The target was an XRE family transcriptional regulator.

Target sequence: MVKATSITNSIRGLRFEHGEMTQADLARQVGVTRQTIIAIEQGRYSPSLEVAFQIARVFNRPLDEVFQYPAGPTPPASPAPPTPGGRS

Starting nanobody (VHH), numbered sequentially along the chain: QVQLQESGGGLVQPGGSLRLSCAASGDISSFKTAGWYRQSPGKQRELVATINKNGNTYHVYSVKGRFTISRENAKNAWYLQMNSLKPEDTGVYYCHARLGYSEESWGQGTQVTVSS

Computed backbone of the complex, before any changes:
């Protein structure tokens, strides 16, 4: 299932740095569709772990320089609800 | 072996400007890209801006409209003009060059601090 993701990525800049590689070229190298690469770059689709590693290998970069995950969600600004164990 | 040296870092107030320079030890006209990365405390290194040998540029979204990369082959140098600086821009800035698919060079880094 496709879900919006908090994972961010540097793919567009890395493609530019690597000879202005197209999304289609990257997709071919990884073995996914061009539409899958577009969705990943836009943050609308979370890649599988294997696909994420394959993309990092294309750019010869550590995974965490290609994909980033924030430190954690900021607690809600609303008053602390009576949630189990979840008081901010 | 091409060596890269940054200059122009420092302390600046929010809204201020700085201009970073990268000097290369040799001819840069054949470099595929010349650019800038940054690393903020507790974060991974990220590409900020880069320019290829045809003059085309890329800027990461967070700096578009505020930072401008330029390249001066005659001086074997490239530059990052940083305007409207924010505390979030604080970090160590590294110049970077890509000479081939697996051939790249890095500077040693210059500190940029944006603080009131």

All structures and changes in binding were computed predictions, and none was checked by experiment.

Trial 1, R98Y in CDR3, was predicted to destabilize the complex severely. The binder's arginine had lain against target E17 and H18 and formed a salt bridge with E17. The tyrosine variant could not be placed reliably, but losing the positive charge beside E17 was a plausible cause. The starting design remained the reference.

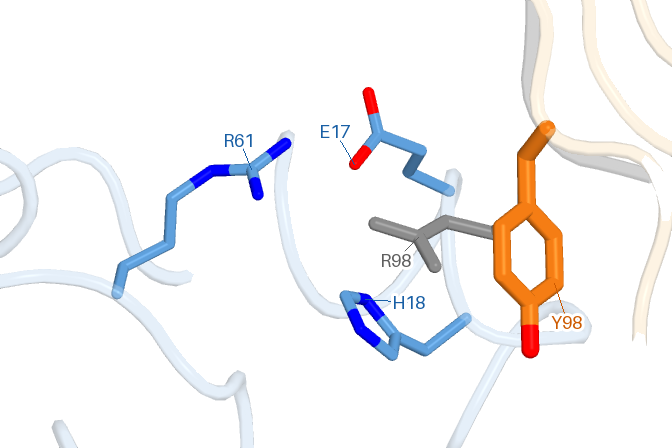
R98Y near target E17, H18 and R61, with the old side chain gray, the new one orange and target residues blue. Throughout, dashed lines are the polar contacts of just the one model drawn; the discussion ignores those that don't recur across predictions.

In trial 2, N56D+Y58P in CDR2 sharply decreased predicted affinity. Binder Y58 had covered target R12, G13 and F16, whereas proline reached only F16. Aspartate kept the asparagine's contact with F16 but brought a negative charge near target E20. Either change could have been costly, and new hydrogen bonds from binder R98 in the shifted pose evidently did not compensate.

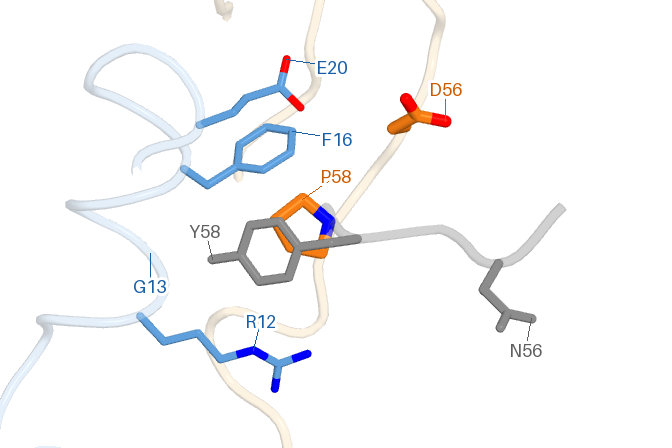
N56D+Y58P with target R12, G13, F16 and E20.

Trial 3 combined T33Y+Y58T and was predicted to be strongly deleterious. Binder T33, in CDR1, had rested against target E17. A tyrosine there may have been too bulky, while threonine at 58 offered much less surface than the ring it replaced. With no dependable model of the complex, both explanations remained tentative.

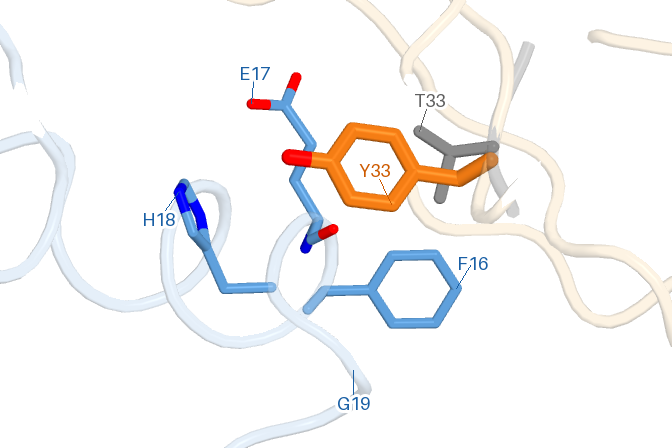
T33Y beside target F16, E17, H18 and G19.

T50S+N52D, in trial 4, was predicted to weaken binding. Both CDR2 positions still touched target F16, but binder N52's hydrogen bond to target E20 gave way to an aspartate near that same acid. Repulsion was a likely contributor, although the methyl group lost at 50 could also have mattered.

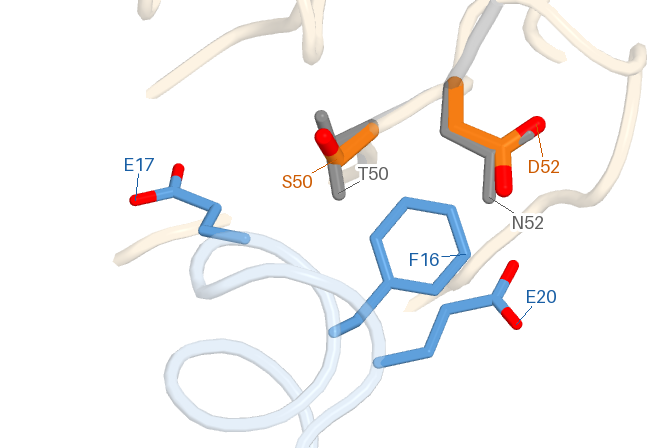
T50S+N52D with target F16, E17 and E20.

Trial 5 introduced T33I+N56I, and predicted affinity fell steeply. The original binder residues had touched target E17 and F16, respectively. Isoleucine removed a polar group from each site near the acidic E17 and E20, but the variant's placement was too uncertain to show which change was at fault.

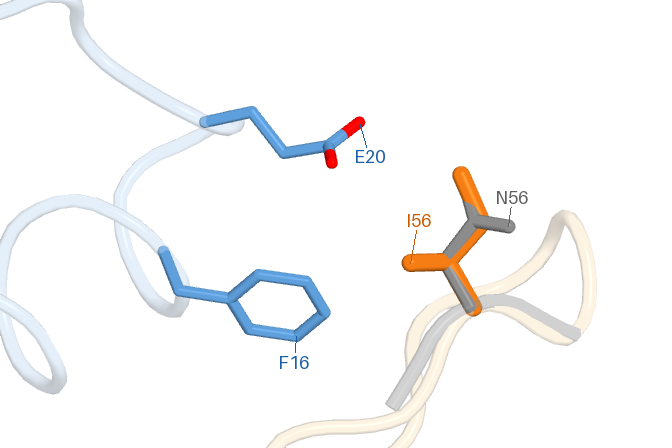
N56I near target F16 and E20.

In trial 6, Y58F was predicted to destabilize the complex. Phenylalanine still covered target R12, G13 and F16, yet the binder shifted and its H96 lost contact with target E17. The hydroxyl may have helped to position the binder, though no hydrogen bond to the target accounted for that.

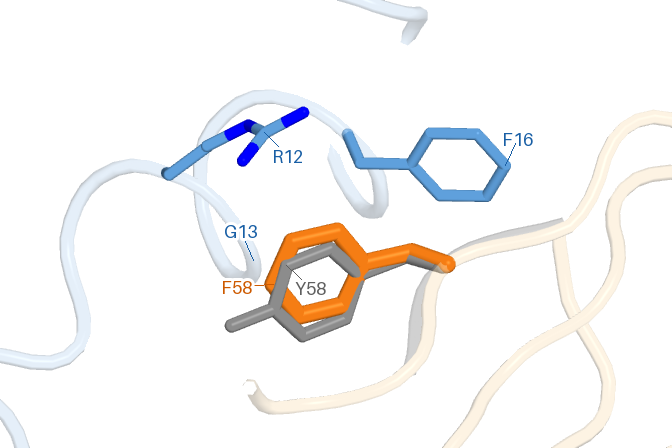
Y58F against target R12, G13 and F16.

R98L, in trial 7, was predicted to weaken binding greatly and left no trustworthy arrangement of the complex. Leucine offered a hydrophobic surface but could not replace the salt bridge to target E17. As with tyrosine, the result suggested that bulk without charge was insufficient.

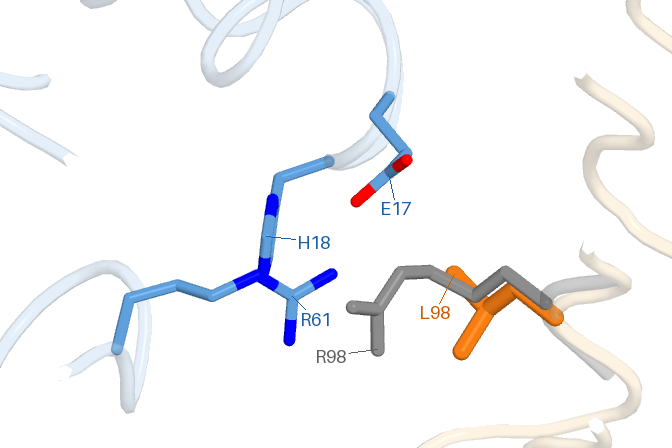
R98L near target E17, H18 and R61.

For trial 8, T57V+E104F, the prediction was strongly deleterious. Binder T57 had only grazed target F16, whereas E104 in CDR3 had formed a salt bridge with target R61. That made the loss of the acid the likelier cause, but the changes came together and the variant could not be modelled with confidence.

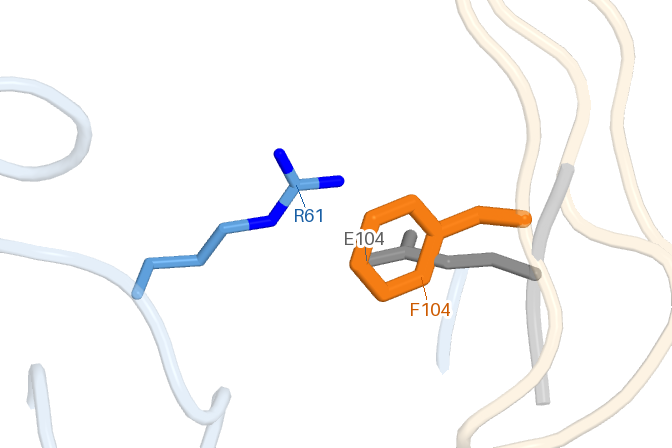
E104F beside target R61.

Trial 9, N54R+G100S, was predicted to strengthen binding. Neither position, in CDR2 and CDR3 respectively, held a persistent contact with the target before or after. Binder R98, however, gained hydrogen bonds to target H18 and the backbone of E17. Serine might have steadied CDR3, or arginine might have added a distant attraction to the target's acids, but neither effect was isolated. Both changes were carried forward in the new reference.

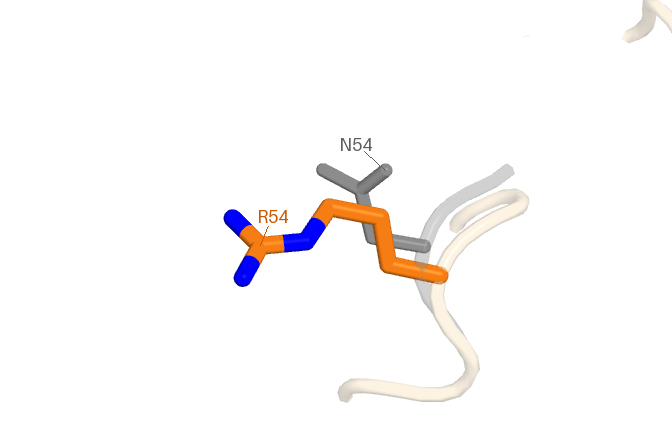
N54R, with no target residue close enough to be drawn.

In trial 10, E104P was predicted to destabilize the complex severely, and no reliable bound structure emerged. Proline removed the binder's partner for target R61 and could also have distorted the end of CDR3.

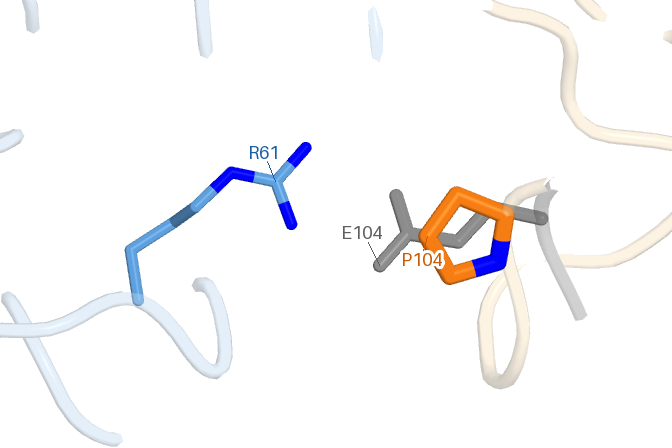
E104P near target R61.

Predicted affinity decreased with T50P+N56F in trial 11. Both binder positions kept touching target F16, proline also reached target E17, and binder T33 gained a hydrogen bond to the E17 backbone. These contacts did not explain the decline. Backbone strain from proline or a nonpolar ring near target E20 were possibilities.

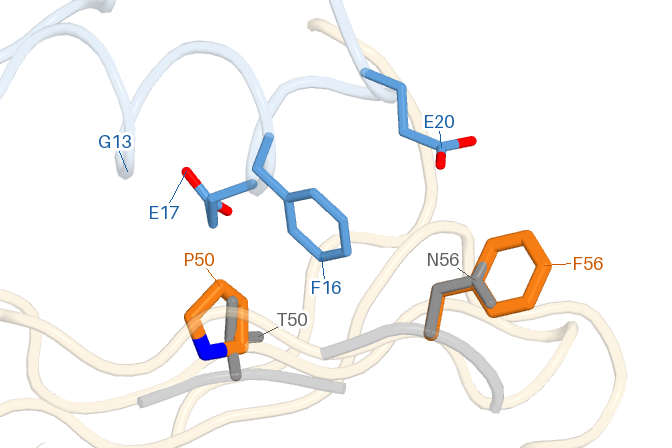
T50P+N56F with target G13, F16, E17 and E20.

Trial 12, S100R, was predicted to be deleterious. Neither side chain engaged the target steadily, but the binder moved. Its H96 lost a hydrogen bond to target E17, R98 lost its bond to the E17 backbone, and Y101 left target H18. Position 100 therefore appeared to act indirectly, by influencing how CDR3 presented its other residues.

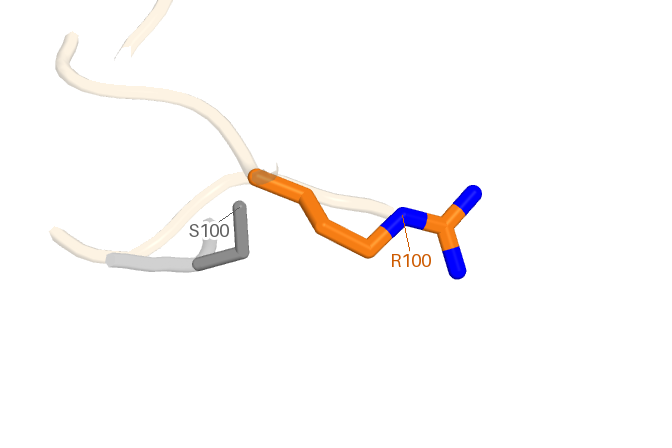
S100R, with no target residue within drawing range.

H96N in CDR3, trial 13, was predicted to weaken binding greatly. The binder's histidine had both lain against target E17 and hydrogen bonded to it, while the smaller asparagine only brushed E17 and R61. As the pose changed, binder N52 lost its bond to target E20 and R98 its bond to the E17 backbone. Polarity alone seemed insufficient without the ring's reach and shape.

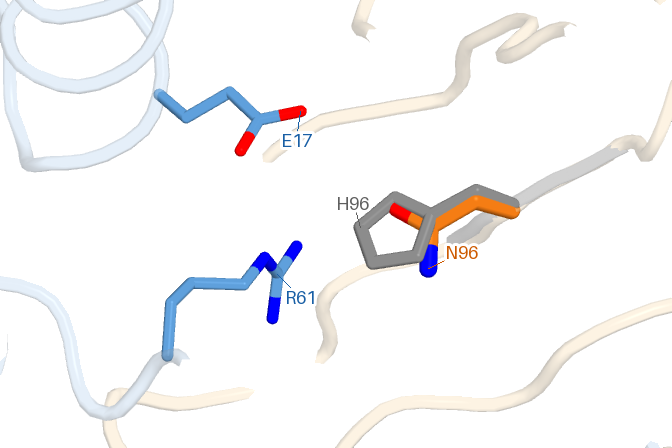
H96N with target E17 and R61.

In trial 14, Y58I sharply lowered predicted affinity. Isoleucine still touched target R12, G13 and F16, but the binder shifted and its H96 again lost contact with target E17. The penalty was large where phenylalanine's had been more moderate, suggesting that a flat ring suited this helical surface better than a branched chain.

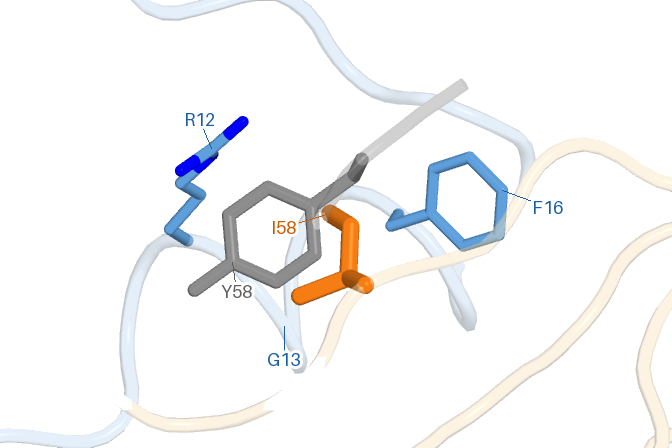
Y58I against target R12, G13 and F16.

Trial 15, N52T, was predicted to stabilize the complex. Threonine gave up the asparagine's hydrogen bond to target E20 but sat against both F16 and E20, and in the adjusted pose binder N56 formed a hydrogen bond to E20. The compact, neutral side chain may thus have improved the fit while its neighbour satisfied the acid. N52T joined the reference.

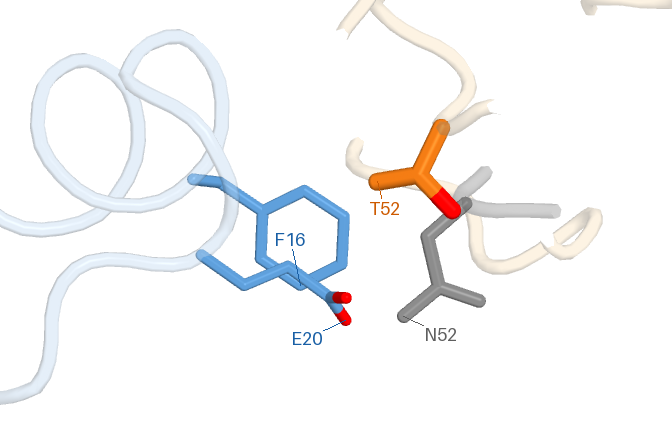
N52T between target F16 and E20.

E104S, in trial 16, was predicted to be strongly deleterious. Serine made no lasting contact with the target, and the binder shifted. Since a small polar residue also fared poorly, the simplest explanation for all the replacements at 104 was the lost salt bridge to target R61. That pairing apparently outweighed the glutamate's proximity to target E17.

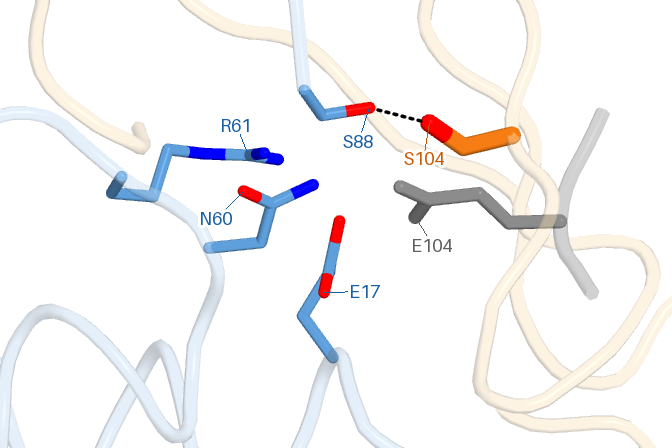
E104S with target E17, N60, R61 and S88.

In trial 17, R98T was predicted to destabilize the complex severely and gave no dependable placement. In the reference, the binder's arginine had made a salt bridge with target E17 and hydrogen bonds to its backbone and to H18. Threonine, like tyrosine and leucine, lacked the charged, multiple-donor tip that probably made arginine suitable despite nearby target R61.

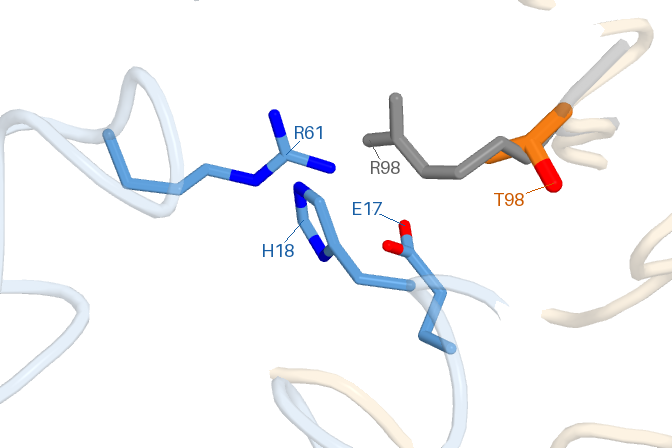
R98T near target E17, H18 and R61.

The best design overall was that of trial 15, carrying N52T+N54R+G100S. Its interface was modelled with confidence, and it was predicted to bind much more strongly than the starting nanobody.

Final sequence: QVQLQESGGGLVQPGGSLRLSCAASGDISSFKTAGWYRQSPGKQRELVATITKRGNTYHVYSVKGRFTISRENAKNAWYLQMNSLKPEDTGVYYCHARLSYSEESWGQGTQVTVSS

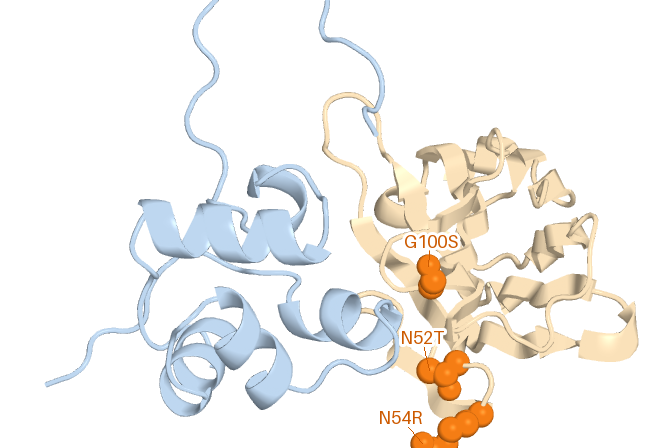
The whole final complex, with the target pale blue, the binder pale orange and the side chains that differ from the start as orange spheres.

Taken together, the predictions favored a binder that surrounded target E17 with arginine at 98 and histidine at 96, and met target R61 with glutamate at 104. The R12, G13 and F16 surface was best served by tyrosine at 58. Beside target F16 and E20, the preferred combination was compact and neutral: threonines at 50 and 52 and asparagine at 56. Binder T33 also bonded to the E17 backbone, and arginine at 54 with serine at 100 helped as a pair without steady target contact. In the final model, binder Y37 bonded to target E17 and R61, Q44 to D64, R45 to E65, and Y101 to Q29 and the V58 backbone, although these positions were never varied.

The predictions argued against removing the charge at binder 98 or 104, shrinking 96, replacing the tyrosine at 58, or putting arginine at 100. Acids near target E20 and larger hydrophobic residues at binder 33 or 56 were also disfavored, with less certainty because they were tried only in combination.